The target is a LytR/AlgR family response regulator transcription factor from Bacteroidota, possibly just one domain of it.

Target sequence: MEFPVSGNSFVVADAGINNYVGKRSFLVHKRNKYYTVPTDQVAYFYISHEIPVLVTYDRQEYFVNYSLESLQQMLTGRQFYRLNRQYLVSFNAIKEIEHYFARKLLVALTIPTKEKLLVSKEKASSFLKWLENR

Starting binder sequence: QEEEEDEEDEDEDELEEDEDYREWLREMIIILKRMISNPYISPEMKKLLRKFLRRLERLYRAQ

Here is the predicted structure of the unmutated complex.
């Protein structure tokens, strides 16, 4: 069953002033019911078989009709970081950072993920600086 | 905007113990020490960063 997902209302961001108010909630559909999921309940987004999935801190998963690229534009960069092509994670979801083979960082979240979350050596410095700006 | 290509290979047979690895460790350690000294970083994040810093320092000394 296919329903339109309300997400057309982009918050206006202007040149010169970082006044960007990110998307505050998602209207999602699961088991023939609609739910409103506040953005502050989202731990991360990931790609499952080419479909973006929203994952909450209580481990519920919902399909969303936005690419991760679009989500980055709708959400504040202070709150969400694109770890790699597959994962967009909330600052508040990050539990642990470890060294990983081949000069990568392994990021563990407060809730489980299906794959290890790796940050490339090239992005490691940028990721750490992003954490600092919080 | 950069297009980040995730080259996530499960192949972990690339090992390096040269100056590039040592320099990478040192860079990370410097960044972490600065971040931990930043008063605007939350106590929870500082705890995470200190744990990570200790692991990197052990790796660096084991060179």
């Amino acid at each position: 069953m296919e329903f339109p997902v309300s997400g057309n209302s982009f918050v206006v961001a202007d040149a010169g002033i970082n006044n960007y108010v990110g998307k505050r909630s998602f209207l999602v559909h699961k088991r023939n019911k609609y739910y409103t999921v506040p953005t502050d309940q989202v731990a991360y987004f990931y790609i499952s078989h080419e479909i973006p999935v929203l994952v909450t801190y209580d481990r519920q998963e919902y399909f969303v009709n936005y690419s991760l690229e679009s989500l980055q534009q709708m959400l504040t960069g202070r709150q969400f970081y694109r770890l790699n092509r597959q994962y967009l994670v909330s600052f508040n979801a990050i539990k642990e950072i470890e060294h990983y083979f081949a000069r990568k960082l392994l990021v563990a979240l407060t809730i489980p993920t299906k794959e290890k979350l790796l940050v490339s050596k090239e992005k490691a410095s940028s990721f750490l600086k992003w954490l600092e700006n919080r | 905007q950069e297009e980040e290509e995730d080259e996530e290979d499960e192949d972990e047979d690339e090992l390096e113990e040269d100056e590039d690895y040592r320099e990478w460790l040192r860079e990370m350690i410097i960044i972490l020490k600065r971040m931990i000294s930043n008063p605007y970083i939350s106590p929870e994040m500082k705890k995470l960063l200190r744990k990570f810093l200790r692991r990197l320092e052990r790796l660096y000394r084991a060179q």

Every structure and effect described here comes from computational prediction, and none has been measured.

The first variant makes E14D and I31Y in the binder's first helix, and is predicted to diminish binding. Neither it nor the starting binder settles into a reliable position on the target, so no contacts explain the drop. The starting sequence remains the working design.

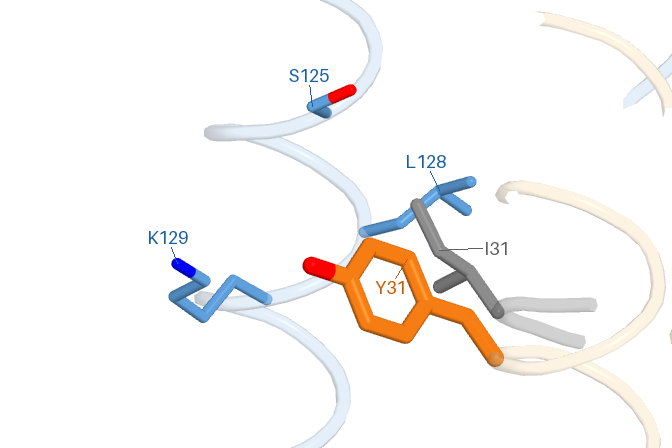
I31Y near target Ser125, Leu128 and Lys129, with the old side chain in gray, the new one in orange and target residues in blue. These views use one predicted model apiece and draw its polar contacts as dashes; the description keeps to bonds found in a majority of the models.

D6E, in the N-terminal loop, and E16L, in helix 1, together leave predicted binding about the same. The binder's placement is still uncertain, and neither mutation is kept.

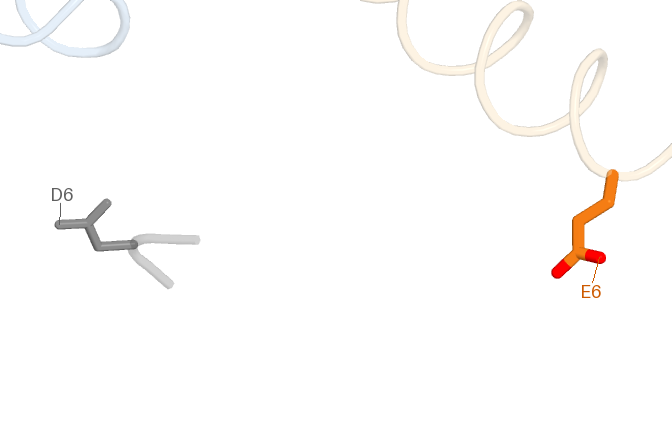
D6E, with no target residue close enough to draw.

Combining E16W and R34K in helix 1 is predicted to be harmful. Without a dependable pose on either side of the comparison, the cause is unclear, and both are dropped.

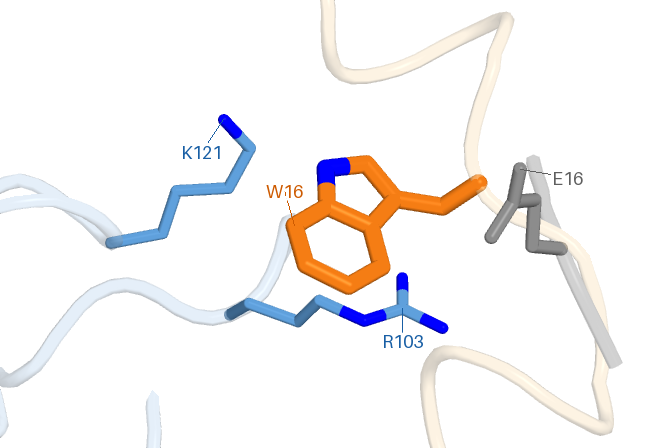
E16W beside target Arg103 and Lys121.

M28I in helix 1 and E44R in helix 2 are predicted to stabilize the complex. The binder now docks in a defined way: Ile28 rests against target Leu128, and Arg44 hydrogen-bonds to the backbone of target Ile94. A branched hydrocarbon is a natural partner for leucine, and arginine can donate hydrogen bonds to a backbone carbonyl, which glutamate normally cannot. Either or both may account for the gain, and this becomes the working design.

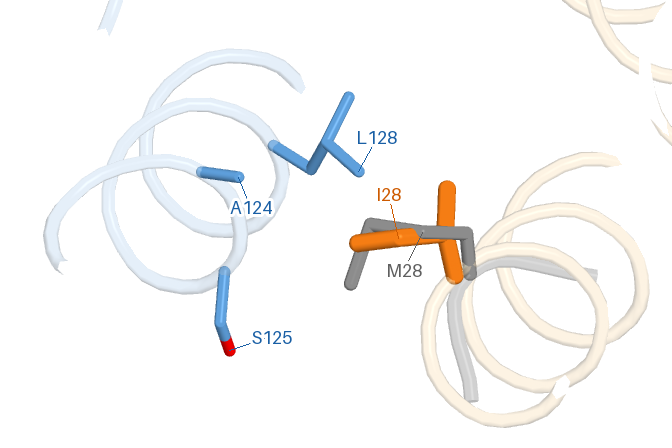
M28I with target Ala124, Ser125 and Leu128.

A variant with D20W, Y21L and F52Y is predicted to diminish binding sharply. In the working design, Asp20 grazes target Arg103, Tyr21 lies against Arg103 and hydrogen-bonds to target His99, and Phe52 covers target Ile97, Glu98, His99 and Leu105. The variant has no reliable pose. A hydroxyl at position 52 may be hard to bury, but the three mutations cannot be separated, and none is kept.

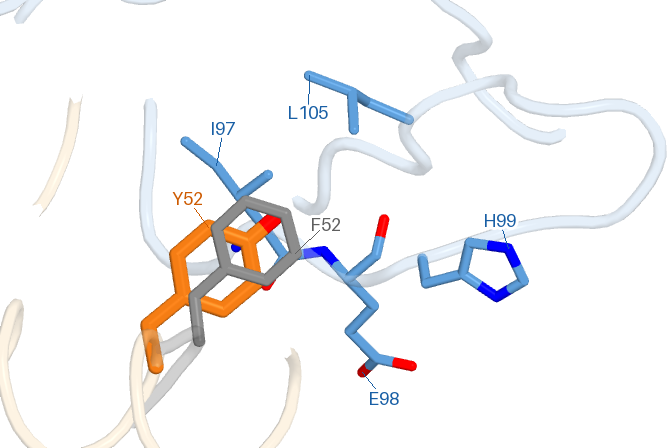
F52Y overlaid on the working design's pose, with target Ile97, Glu98, His99 and Leu105.

M35P, R44Y, L48V and K51R together are predicted to destabilize the complex. Tyr44 leans on target Lys95 without the arginine's backbone hydrogen bond, the shorter Val48 no longer reaches target Ile97, and Pro35, a poor helix former, loses target Leu128. Arg51 preserves the salt bridge to target Glu96. The binder also shifts, trading several other contacts. Lost packing and hydrogen bonds plausibly outweigh the gains, and the working design stays.

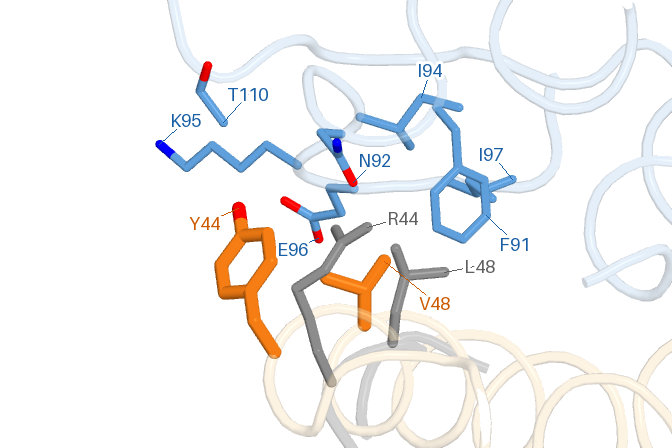
L48V and R44Y with target residues including Ile94, Lys95, Glu96 and Ile97.

E2R, E4P and E8I, all in the N-terminal loop, are predicted to be harmless. Glu2 had brushed target Glu69 and Glu4 had touched target Arg85, while none of the replacements holds a steady contact. Although the pose moves, this tail seems to contribute little. The mutations are not carried forward.

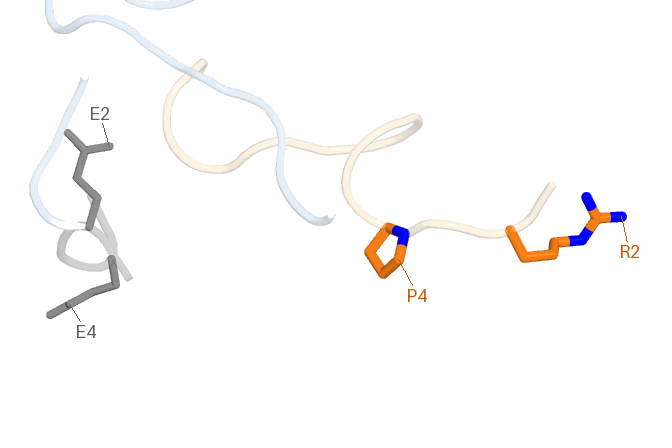
E2R and E4P, with no target residue close enough to draw.

With E16W, F52V and L56N, predicted binding falls steeply. No reliable pose survives. Glu16 had only skimmed target Arg103, whereas Phe52 spanned the patch around target Ile97 and Leu56 sat against target His99. A small valine and a polar asparagine probably cover that surface poorly, though Trp16 may also contribute. The variant is set aside.

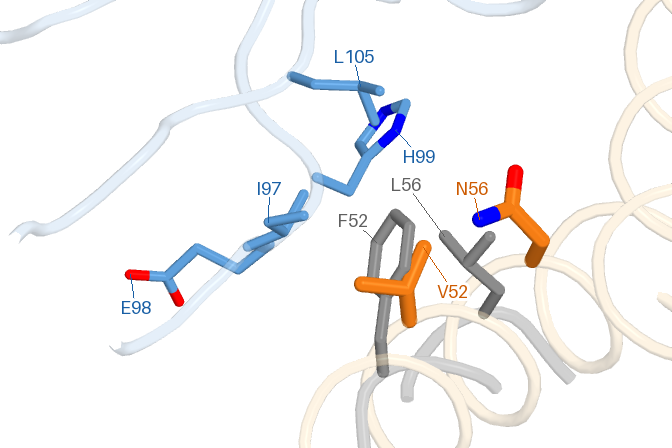
F52V and L56N with target Ile97, Glu98, His99 and Leu105.

D20A, W24F and L48I are predicted to boost binding greatly. Phe24 keeps the tryptophan's contacts with target Arg103, Leu105 and Ala124, but exchanges His99 for Lys121 as the pose shifts. Ala20 still just grazes Arg103, and Ile48 meets the same target stretch, Lys95 to Ile97, as the leucine did. These modest changes do not explain so large a gain, although the smaller ring may seat better and alanine favors a helix more than aspartate does. All three enter the working design.

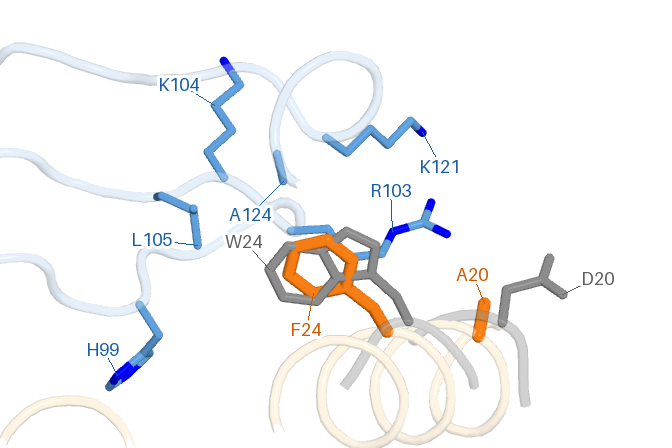
W24F and D20A with target residues including His99, Arg103, Leu105, Lys121 and Ala124.

Making Y21F, F24E, R44M and R55I is predicted to be very harmful. The binder's placement becomes uncertain. Tyr21 had rested on target Arg103, and Phe24 on a partly hydrophobic patch that likely suits glutamate badly. Methionine cannot reproduce Arg44's hydrogen bonds to the backbone of target Phe91 and Ile94, nor isoleucine Arg55's salt bridges to target Glu96 and Glu98. Any of these could matter, and the working design is unchanged.

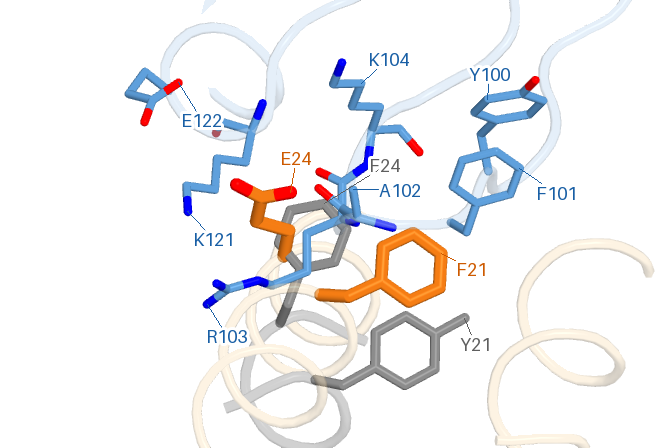
F24E and Y21F overlaid on the working design's pose, with target residues including Tyr100, Arg103 and Lys121.

Y21L, Y40R, I41S and M45F are predicted to be helpful. Phe45 takes over the methionine's contacts with target Phe91 and Leu131, where a rigid ring may fit more snugly. In the loop between the helices, Arg40 adds a hydrogen bond to the backbone of target Arg134, despite sitting near the like-charged target Arg78, while Ser41 gives up contact with target Glu132. Leu21 moves from target Arg103 to His99, and binder residues 32 and 35 lose target Leu128. The credit is shared, and all four join the working design.

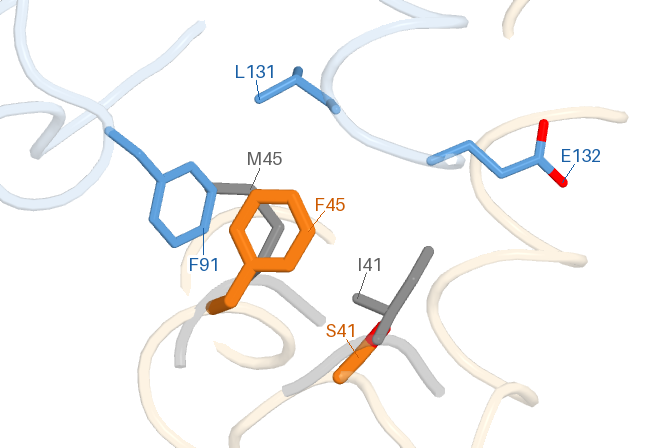
M45F and I41S with target Phe91, Leu131 and Glu132.

E17R, R34V, F45M and F52L are predicted to destabilize the complex severely. The variant cannot be placed with confidence. Glu17 had formed a salt bridge with target Arg103, which an arginine would tend to repel, and Arg34 had paired with target Glu132, which valine cannot do. Both phenylalanines of helix 2 also go, taking their rings away from target Phe91 and Ile97. None of this is retained.

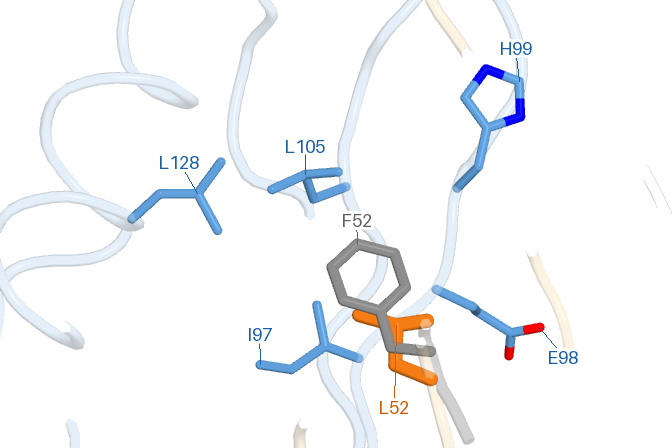
F52L overlaid on the working design's pose, with target residues including Ile97, Glu98 and Leu105.

L21E, L56F and L59S make little predicted difference. Glu21 adds a salt bridge to target Arg103 and hydrogen bonds to His99 and the nearby target backbone. Phe56 spreads over target Ile97 to His99 and Leu105, and Ser59 still touches His99. However, the binder shifts, costing Arg34 its salt bridge and Arg44 its hydrogen bond to target Ile94. Gains and losses appear to cancel, so the working design stays.

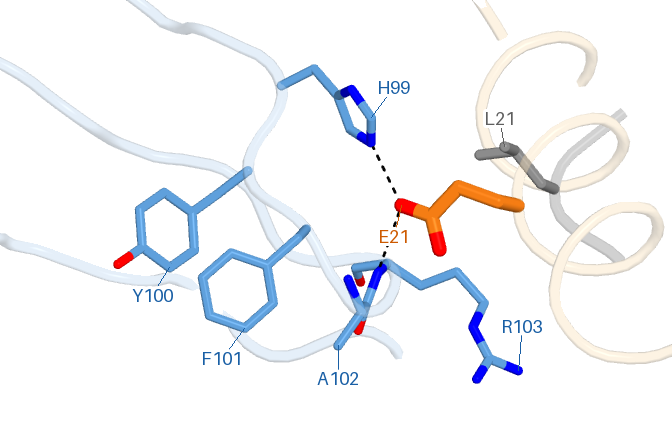
L21E with target His99, Tyr100, Phe101, Ala102 and Arg103.

The pair E2T and F52L is predicted to diminish binding greatly. Position 2 has no steady contact either way, which points toward position 52. Leu52 still meets target Ile97 and Glu98, but Arg55 loses its salt bridge to target Glu96. Leucine may fill the site less well in this setting, though the contacts only partly explain the size of the drop. Both are discarded.

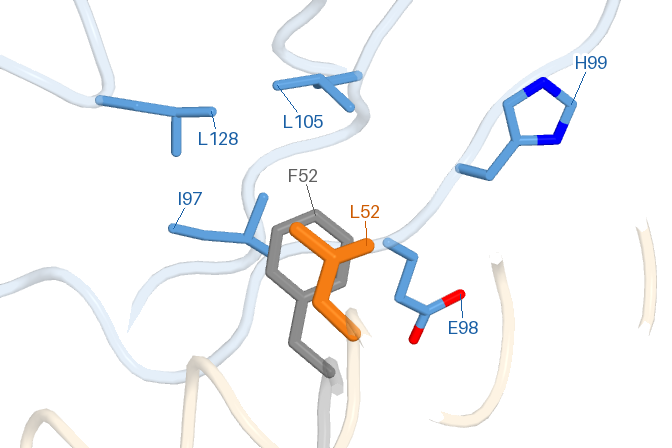
F52L with target Ile97, Glu98, His99, Leu105 and Leu128.

F45M with L56Y is predicted to be strongly harmful. The defined pose disappears. Phe45 had packed against target Phe91 and Leu131, while Leu56 only brushed target His99. Earlier designs docked with Met45, and a variant with Phe56 held up, so the tyrosine's hydroxyl or the particular combination may be responsible. The working design is unchanged.

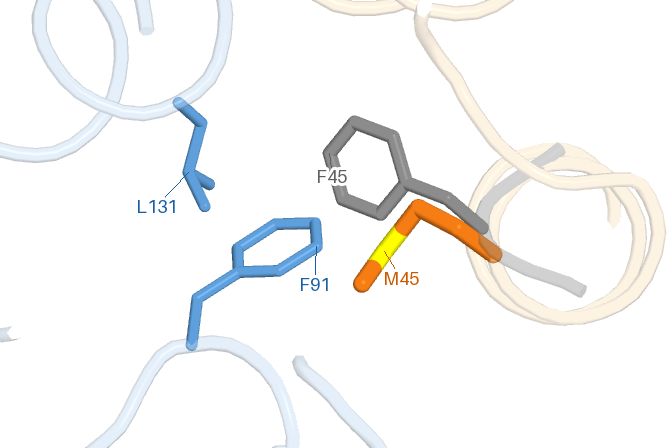
F45M overlaid on the working design's pose, with target Phe91 and Leu131.

E3L in the tail and L15T in helix 1 are predicted to be harmless. Neither position engages the target steadily before or after, which fits the lack of effect. They are not adopted.

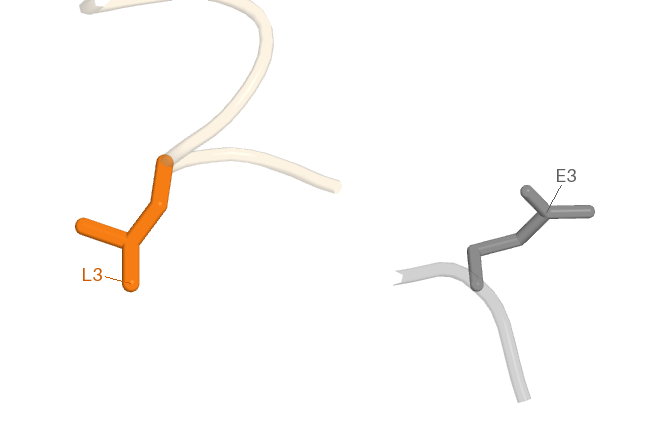
E3L, with no target residue close enough to draw.

L21Y, F45M, K51R and F52L leave predicted binding essentially level. Tyr21 hydrogen-bonds to target His99 and reaches Arg103, Met45 touches target Phe91, Leu131 and Arg134, and Arg51 keeps the salt bridge to target Glu96. Leu52 holds target Ile97 and Glu98, although Arg55 loses its salt bridges. Tyr21, Arg51 or added packing along helix 1 may compensate, so the cost of Met45 and Leu52 evidently depends on the rest of the sequence. The working design stays.

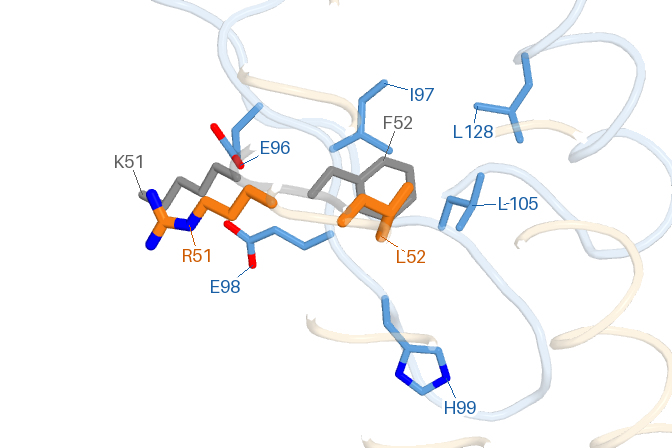
F52L and K51R with target residues including Glu96, Ile97 and Glu98.

The best design overall carries D20A, Y21L, W24F, M28I, Y40R, I41S, E44R, M45F and L48I. It has a confidently modelled interface and is predicted to bind far better than the starting binder.

Final binder sequence: QEEEEDEEDEDEDELEEDEALREFLREIIIILKRMISNPRSSPRFKKILRKFLRRLERLYRAQ

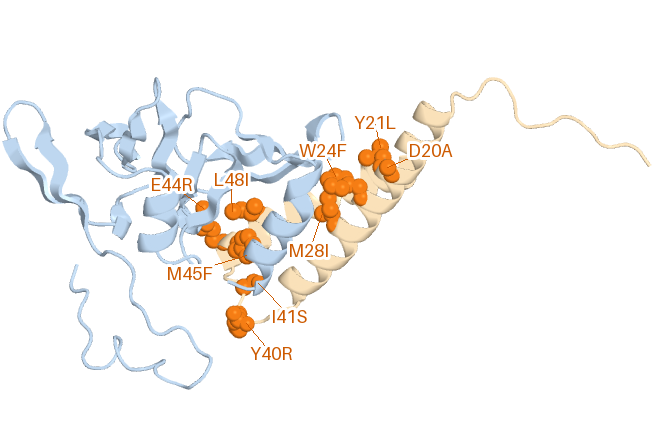
The final complex, with the target in pale blue, the binder in pale orange and side chains that differ from the start as orange spheres.

For this target, the predictions favor two helices with a hydrophobic face edged by complementary charges. On helix 1, binder Phe24 covers target Leu105 and Ala124, while Ile28, Ile31 and Met35 meet target Leu128 and Leu131. On helix 2, Phe45 sits against target Phe91 and Leu131, and Ile48 and Phe52 lie along the strand around target Ile97.

Around that core, the favored design places an acid at 17 for target Arg103, a base at 34 for target Glu132, and bases at 51 and 55 for target Glu96 and Glu98. Arg44 and Arg40 hydrogen-bond to the target backbone. Position 21, by target His99, appears to accept leucine, tyrosine or glutamate, and the N-terminal tail seems to matter little.

The predictions argue against a charge at 24, proline at 35, and removing or reversing the polar partners at the edge, though all were tested alongside other mutations. Phenylalanine is the safest choice at 45 and 52: replacing it usually accompanies a large predicted loss, and is tolerated only in the variant that also has Tyr21 and Arg51.